# Tuning a minibinder against 8-oxo-dGTP diphosphatase

A proline sits in a strand of 8-oxo-dGTP diphosphatase, offering its nonpolar ring between acidic neighbors. Our 93-residue minibinder starts with its second helix laid across that ring. All the structures and outcomes here are computed predictions, and none comes from an assay.

Target: MNEAVGAIFLSKSTGHMMLNLRSERSTYSNNWAFVGGKLEHNETPLQGLMREIKEELGNSIPNIIDIIPFDVFCTKNGKFKYYSFVIVVENEFVPTLNHESSGYAWVRIGSWPKPLHPGAKNTLLNTNLMKDFYSLWESIREGTQFVNSLPYRY

Starting binder: MTIFEALVEEVRETYGERAGDQLSLLVEVFEFKKEEGKPISSMRPRAVVTTEDGETKSGVYRISARNDEEFLEAVLEAFGIPEEEFLRRFRRR

Predicted starting complex, target first:
């Protein structure tokens, strides 16, 4: 069985998520994807997540506020499993990308750049998961009752 | 087998593979936060229940758990699993 992980960076201050543009030397080149990759043998999903974040972003990662399991996707034939996590940071940051990525973007929910890597596509085009992502952002902001912290109030 | 491993397996058997897998991720993150000495401030547990008409619904979006007992109680409540019955089954393993 092939297993992979994805990091969905969420900026608490904006409600935007980060996507990476895959390099021309990568499979699915020039597709937009989450930070992540294949699990190594004997890695748990969280272990693989932390390794991939370190490998792909190195020292550019700001302080992580929270790590939240988000979804598990499995193909019907059981040959592939994808584990996604939301990684909460205070503000949008500028990543230092490695050779596997040629660009990045912080995007608003629903404003996806094209084309999407199949793994990201399975998550981002799932309306229920995007409602869950929005609700997650709302709950992270829940202590800010006065302010227009909810996306739809802007 | 730990109590949380047993909980994951019971949820997997009762509510299906996806529910078990999602809970397994949640357990891993909970254990990581404990080892880091950080409070378990916000988690998105998802009780995935398929109704008679095939609908999926979420049980809870967020919980706070400061220790194993609070985490176990929150998960059992989200999945509607009576604690005494679960503990009895666990002790027989």
């Amino acid at each position: 069985m092939n297993e992979a992980v994805g990091a969905i960076f969420l900026s608490k201050s904006t409600g935007h998520m980060m996507l990476n543009l895959r390099s021309e030397r990568s499979t699915y080149s020039n597709n937009w994807a989450f930070v992540g990759g294949k699990l190594e043998h004997n890695e748990t999903p969280l272990q693989g997540l932390m390794r991939e974040i370190k490998e792909e972003l190195g020292n550019s990662i700001p302080n992580i506020i929270d790590i939240i399991p988000f979804d598990v996707f499995c193909t019907k034939n059981g040959k592939f499993k994808y584990y996604s996590f939301v990684i909460v940071v205070e503000n949008e940051f500028v990543p230092t990308l490695n050779h596997e990525s040629s660009g990045y973007a912080w995007v608003r929910i629903g404003s996806w750049p094209k084309p999407l890597h199949p793994g990201a596509k399975n998550t981002l085009l799932n309306t229920n998961l995007m409602k869950d992502f929005y609700s997650l952002w709302e709950s992270i902001r829940e202590g800010t009752q006065f302010v227009n912290s909810l996306p739809y109030r802007y | 087998m730990t109590i949380f491993e047993a909980l994951v397996e019971e949820v997997r058997e009762t509510y299906g593979e996806r529910a078990g897998d999602q809970l397994s991720l949640l357990v891993e993150v909970f254990e990581f936060k404990k080892e880091e000495g950080k409070p378990i401030s916000s988690m998105r547990p998802r009780a995935v229940v398929t109704t008679e008409d095939g609908e999926t619904k979420s049980g809870v979006y967020r919980i706070s758990a400061r220790n194993d007992e609070e985490f176990l109680e929150a998960v059992l409540e989200a999945f509607g699993i009576p604690e005494e019955e679960f503990l009895r089954r666990f002790r027989r393993r």

The proline is the target's P69, covered by binder residues L25, L26 and V29. Around them, the binder's R18, D21 and K33 form salt bridges with the target's D71, K81 and D66, respectively, while its first strand sends R44 and R46 toward the target's D132. Each step mutates the binder and is compared with the baseline, the best design so far.

## 1. R62→Q

R62, on the binder's second strand, rests against the target's S139. Glutamine is predicted to be harmless, and the baseline stands. It only grazes target residues F146, V147 and N148, while binder R44 picks up the target's L136. The charge at position 62 seems dispensable.

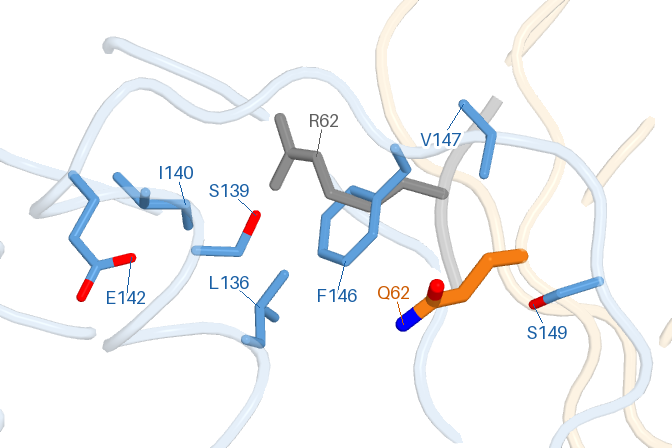
R62→Q near target S139, F146 and V147, with the old side chain gray, the new one orange and target residues blue. Here and below, any dashes link polar atoms that lie close in one sampled model; the text goes by what most predictions agree on, which may be fewer bonds.

## 2. R46→K

R46, on the first strand, forms a salt bridge with the target's D132. The variant performs on a par with the baseline in silico and is set aside. Lysine keeps the bridge, as one might expect of another long, positively charged side chain.

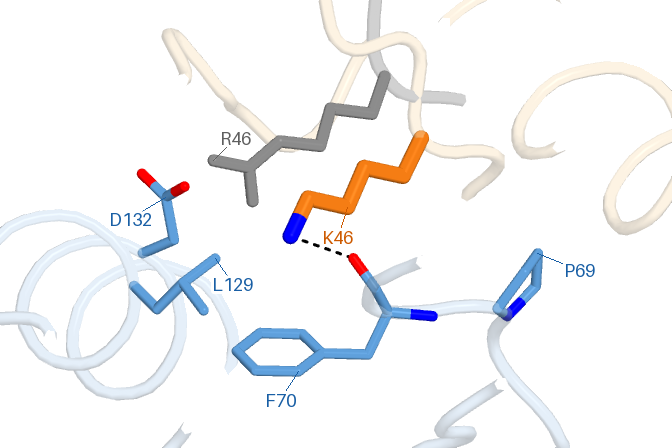
R46→K near target F70, L129 and D132, with the old binder laid onto the new pose.

## 3. A78→L

A78, in the third helix, has no consistent contact with the target. With leucine, the design is expected to be a stronger binder and becomes the baseline. L78 reaches the target's L150, the pose shifts, and binder R44 gains packing against target L136 and a hydrogen bond to S139. The benefit could come from the new hydrophobic contact, the repositioning, or both.

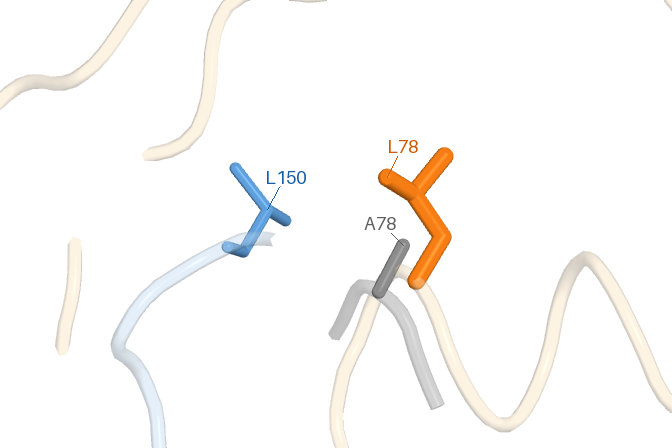
A78→L beside target L150.

## 4. R46→N/V60→N

In this baseline, R46 bridges to the target's D71 and D132, lies against F70 and L129, and hydrogen-bonds to the F70 backbone. V60, on the second strand, touches target D132, L136 and F146. The pair is predicted to be neutral and is not kept.

N46 hydrogen-bonds to target D71, and N60 to the D132 backbone. The pose shifts: binder L78 leaves L150, and R44 moves from L136 and S139 to F70 and D132. R44 may be filling in for the missing arginine.

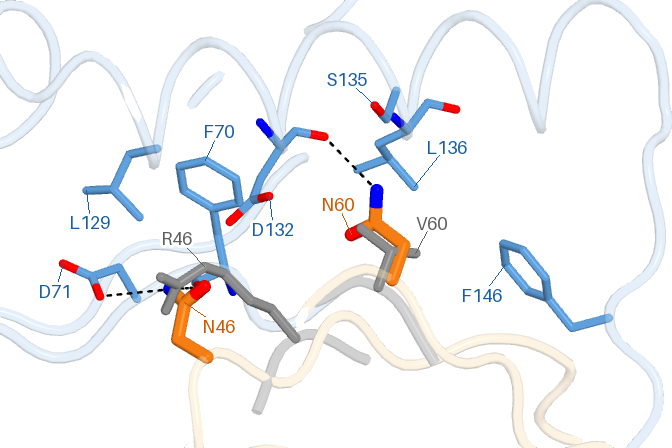
R46→N/V60→N near target D71, D132 and L136, with the old binder laid onto the new pose.

## 5. E17→M/R44→K/R46→T

E17, in the second helix, pairs with the target's K81. R44 contacts target L136, S139 and I140, and R46 spans D71 and D132. This variant underperforms badly in silico and is dropped. It has no reliable docked structure to inspect. Removing salt bridges from both helix and strand may be too much, but no single mutation can be blamed.

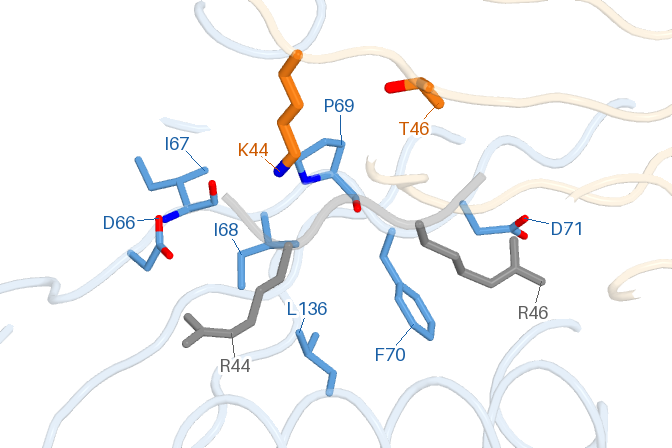
R44→K/R46→T near target I68, F70 and D71, with the variant laid onto the earlier design's pose.

## 6. Y15→F/E52→N

Y15, in the first helix, and E52, in a loop, both lean on Y152 in the target's tail. Predicted binding is essentially unchanged, so the baseline stays. F15 now meets target Y154, N52 hydrogen-bonds to the R153 backbone, and binder R62 gains F146. The tail appears to accept alternative contacts about equally well.

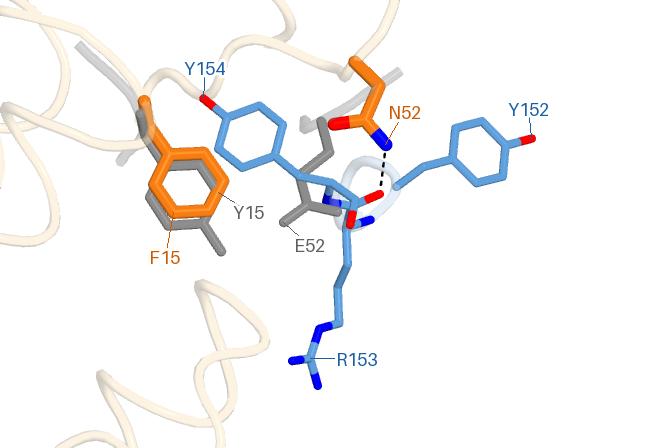
Y15→F/E52→N beside target Y152, R153 and Y154.

## 7. R18→A/V29→S/P45→A

On the second helix, R18 bridges to the target's D71 and hydrogen-bonds to the V72 backbone, while V29 covers I67, P69 and F85. The binder's P45, on the first strand, has no regular partner. The combination is predicted to be very harmful and is discarded. No dependable pose emerges. Losing a salt bridge while putting a hydroxyl on a hydrophobic patch is a plausible cause, though the effects cannot be separated.

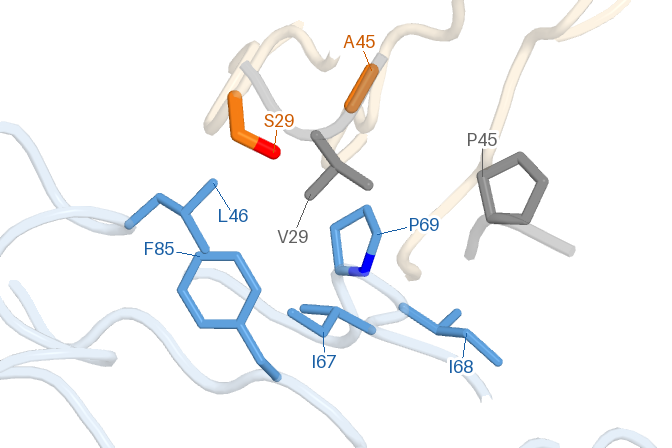
V29→S/P45→A near target I67, P69 and F85, with the variant laid onto the earlier design's pose.

## 8. G80→F

G80, in a binder loop, hydrogen-bonds through its backbone to the target's Y154. Phenylalanine is predicted to be harmless, but is not adopted. The bond disappears and the ring finds no lasting partner, suggesting that this peripheral contact contributes little.

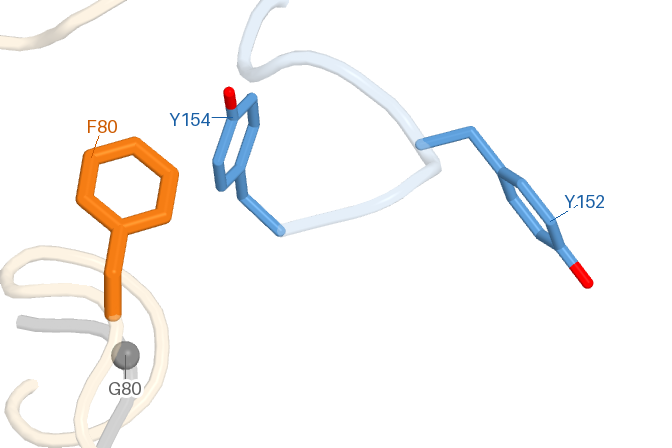
G80→F near target Y152 and Y154.

## 9. E28→T

E28, on the second helix, lies against the target's T44 and L46, hydrogen-bonding to T44 and to the L46 backbone. The threonine variant is expected to be a weaker binder and is rejected. Only the packing against L46 survives. Threonine is probably too short to reach the polar partners, and its β-branching also suits a helix poorly.

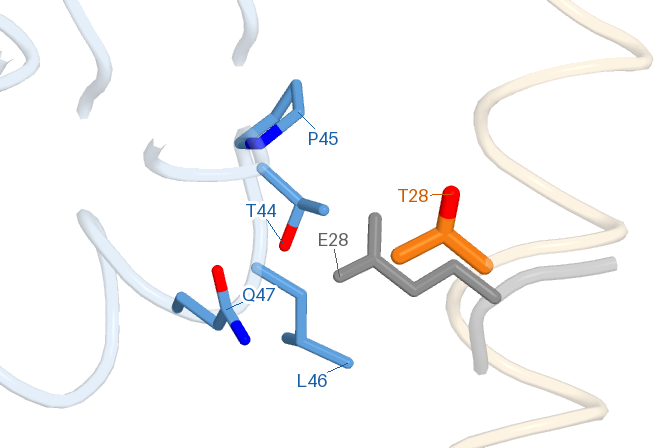
E28→T beside target T44, P45 and L46.

## 10. L25→F/S58→G

L25, midway along the second helix, nestles among the target's P45, P69, V72, Y83 and F85. S58, on the second strand, just brushes target D132. In silico the pair underperforms by a wide margin, and the baseline holds. The complex is too uncertain to read. The ring might crowd the pocket or glycine might loosen the strand; this step cannot tell which.

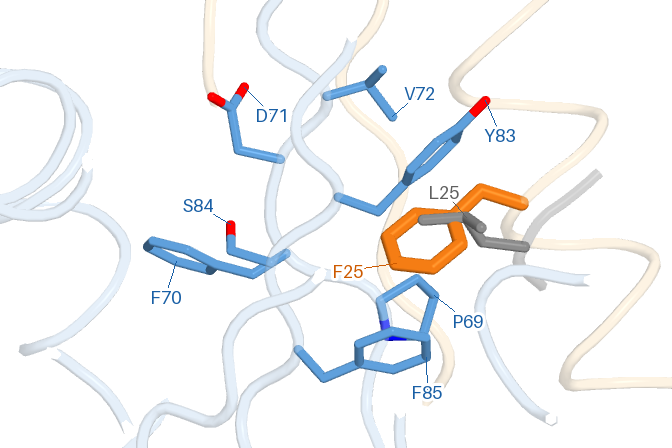
L25→F among target P69, V72, Y83 and F85.

## 11. T51→E/R62→L

T51, on the first strand, makes no persistent target contact, and R62 currently touches the target's T144. The variant is expected to bind about as well as the baseline and is left behind. E51 finds no partner, while L62 settles on target L136. As the pose shifts, binder R44 loses L136 and S139, and R46 loses its bridge to D71. Gains and losses may cancel.

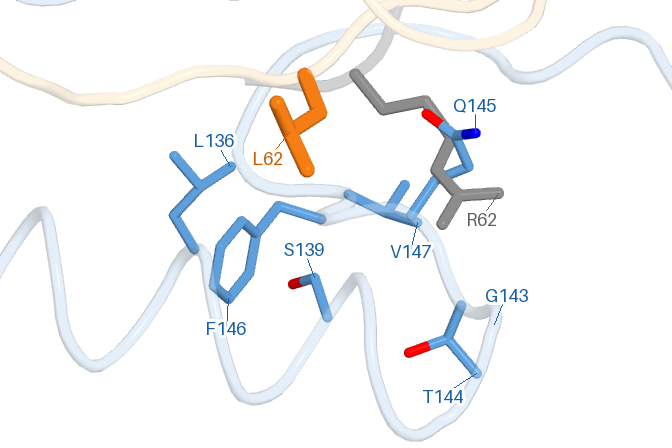
R62→L near target L136, T144 and F146.

## 12. F32→Y/G59→S

F32, on the second helix, sits against the target's L46 and I67, and G59, on the second strand, skims D132. Together the mutations are predicted to be neutral, and neither is retained. Y32 has the same partners, S59 has no stable ones, and binder R62 gains target F146. The aromatic packing is preserved, which may explain the tie.

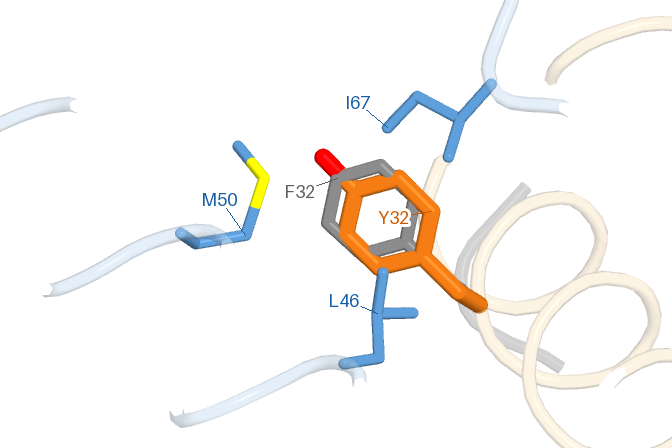
F32→Y beside target L46, M50 and I67.

## 13. L25→F

Here the leucine among the target's P45, P69, V72, Y83 and F85 is mutated alone. The result is expected to be a much weaker binder and is rejected. F25 keeps those neighbors and adds target S84, so lost contacts are not the explanation. More likely the rigid, bulky ring fits poorly in a space suited to leucine. This mutation would suffice to account for step 10.

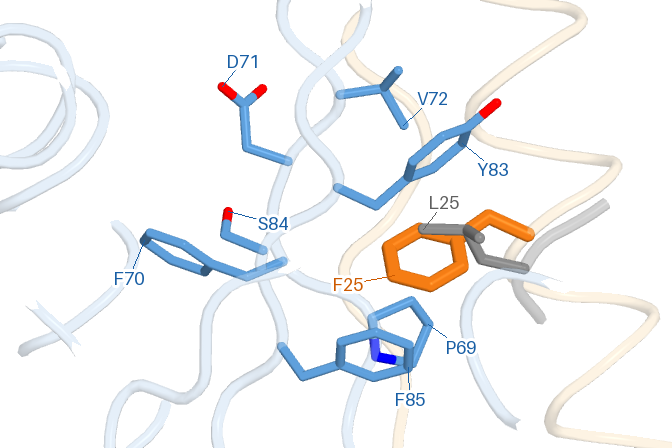
L25→F against target V72, Y83, S84 and F85.

## 14. F79→N

F79, in the third helix, makes only glancing contact with the target's L150 and Y152. Asparagine is predicted to be harmless, and the baseline is unchanged. N79 has no sustained target contact, so the ring was apparently adding little in this pose.

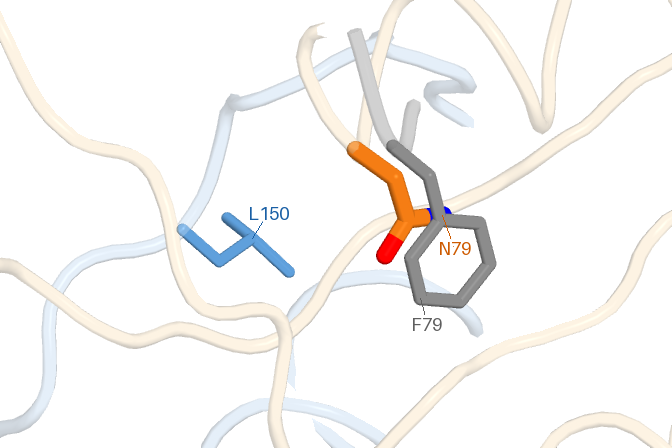
F79→N near target L150.

## 15. R44→A

R44 lies along the target's L136 and I140 and hydrogen-bonds to S139. The alanine variant matches the baseline in silico without replacing it. A44 no longer engages the target. The arginine's contacts therefore look optional, which also argues against their being the main benefit in step 3.

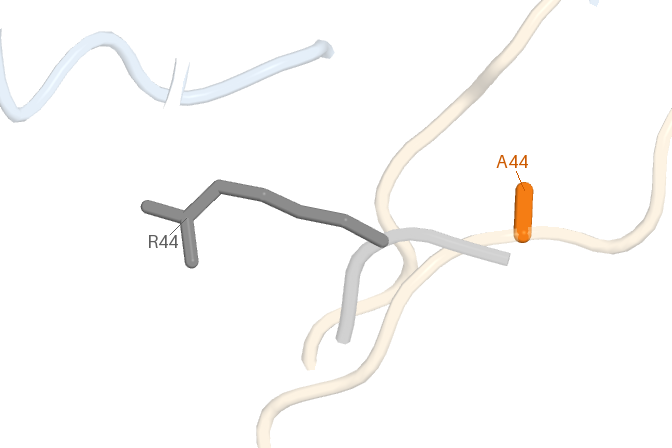
R44→A, with the old binder laid onto the new pose and no target residue close enough to draw.

## 16. E52→P/V60→I

Loop residue E52 rests on the target's Y152, and strand residue V60 on D132, L136 and F146. The pair outperforms the baseline in silico and is carried forward. P52 only grazes target Y154, and I60 touches D132 and L136, so the contacts do not explain the gain. Proline may stiffen the loop, or isoleucine may fill its space better, but neither is tested alone.

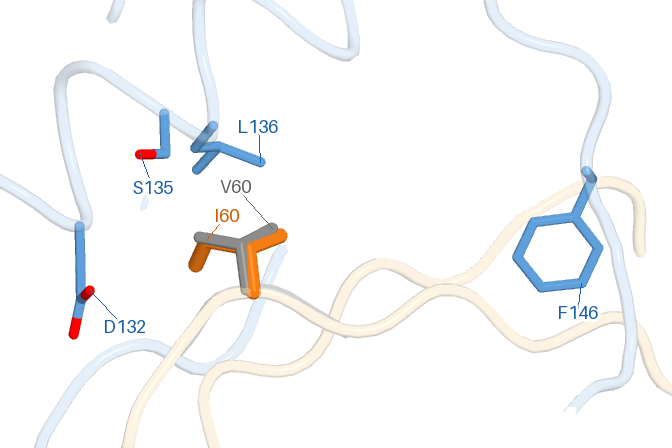
V60→I near target D132, S135, L136 and F146.

## 17. F32→Y

In the updated baseline, F32 touches only the target's L46. Tyrosine is predicted to be helpful and is kept. Y32 reaches target I67 as well as L46, and binder V29 also regains I67. In step 12 that contact already existed, so tyrosine may help only where there is packing to restore, although G59→S could have masked a benefit there.

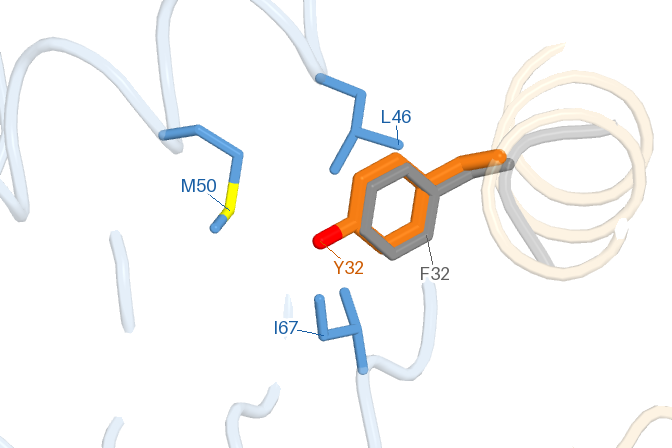
F32→Y next to target L46, M50 and I67.

## 18. E28→Q/R44→I/P45→F

E28 hydrogen-bonds to the target's T44 and L46 backbone, R44 contacts L136, S139 and I140, and the binder's P45 has no steady partner. The triple mutant is expected to be a stronger binder and becomes the baseline.

Q28 gives up target T44 but, unlike threonine, keeps the backbone bond to L46. I44 packs against target I68 and F45 against P69, while binder R46 gains a backbone-to-backbone hydrogen bond with P69. Elsewhere, binder R46 and I60 pick up target L129 and F146, respectively; Q22 loses the F70 backbone, V29 loses I67, and I60 loses S135. Closer hydrophobic pairing of the binder and target strands is a plausible reason for the gain, but the credit belongs to the set.

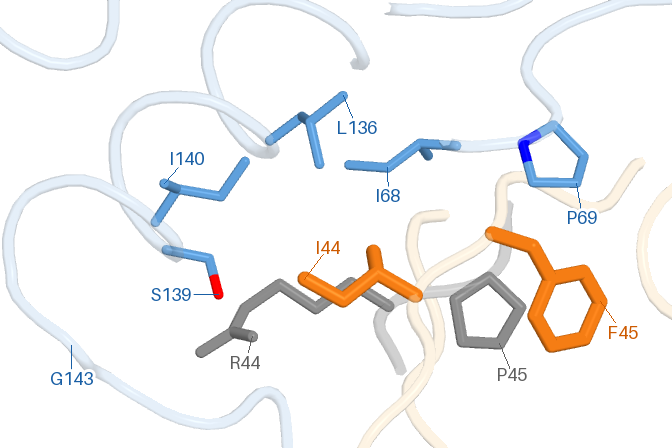
R44→I/P45→F beside target I68 and P69.

## What the target wants

The best design comes from step 18 and carries E28→Q/F32→Y/R44→I/P45→F/E52→P/V60→I/A78→L. It is expected to be a far stronger binder than the start, and its interface is predicted with confidence.

Final binder: MTIFEALVEEVRETYGERAGDQLSLLVQVFEYKKEEGKPISSMIFRAVVTTPDGETKSGIYRISARNDEEFLEAVLELFGIPEEEFLRRFRRR

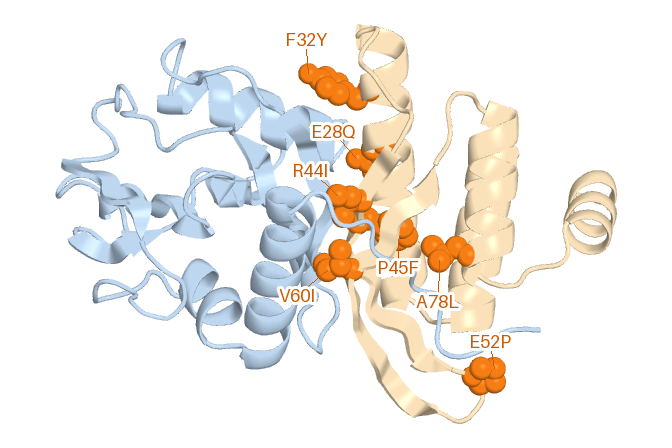
The final complex, with the target pale blue, the binder pale orange and side chains that differ from the start as orange spheres.

The predictions favor hydrophobic cover around the target's P69: leucine at binder position 25, with L26 and V29 alongside, and tyrosine at 32 over target L46 and I67. Position 28 appears to need a polar side chain long enough to reach the L46 backbone, charged or not. Binder R18, D21 and K33 keep their salt bridges around this patch, although none is tested alone.

On the strands, the favored design puts hydrophobic residues at 44 and 45 against target I68 and P69, and isoleucine at 60 against L136 and F146. Arginine at 46 complements target D71 and D132, though lysine, and asparagine in one pairing, are tolerated. Position 62 and the contacts with the target's tail look permissive. Leucine at 78 helps when introduced, but the final model has binder V49, Y61 and F79 on target L150 instead.

The predictions argue against phenylalanine at 25, threonine at 28, and stripping several charged or hydrophobic contacts from the second helix and first strand at once.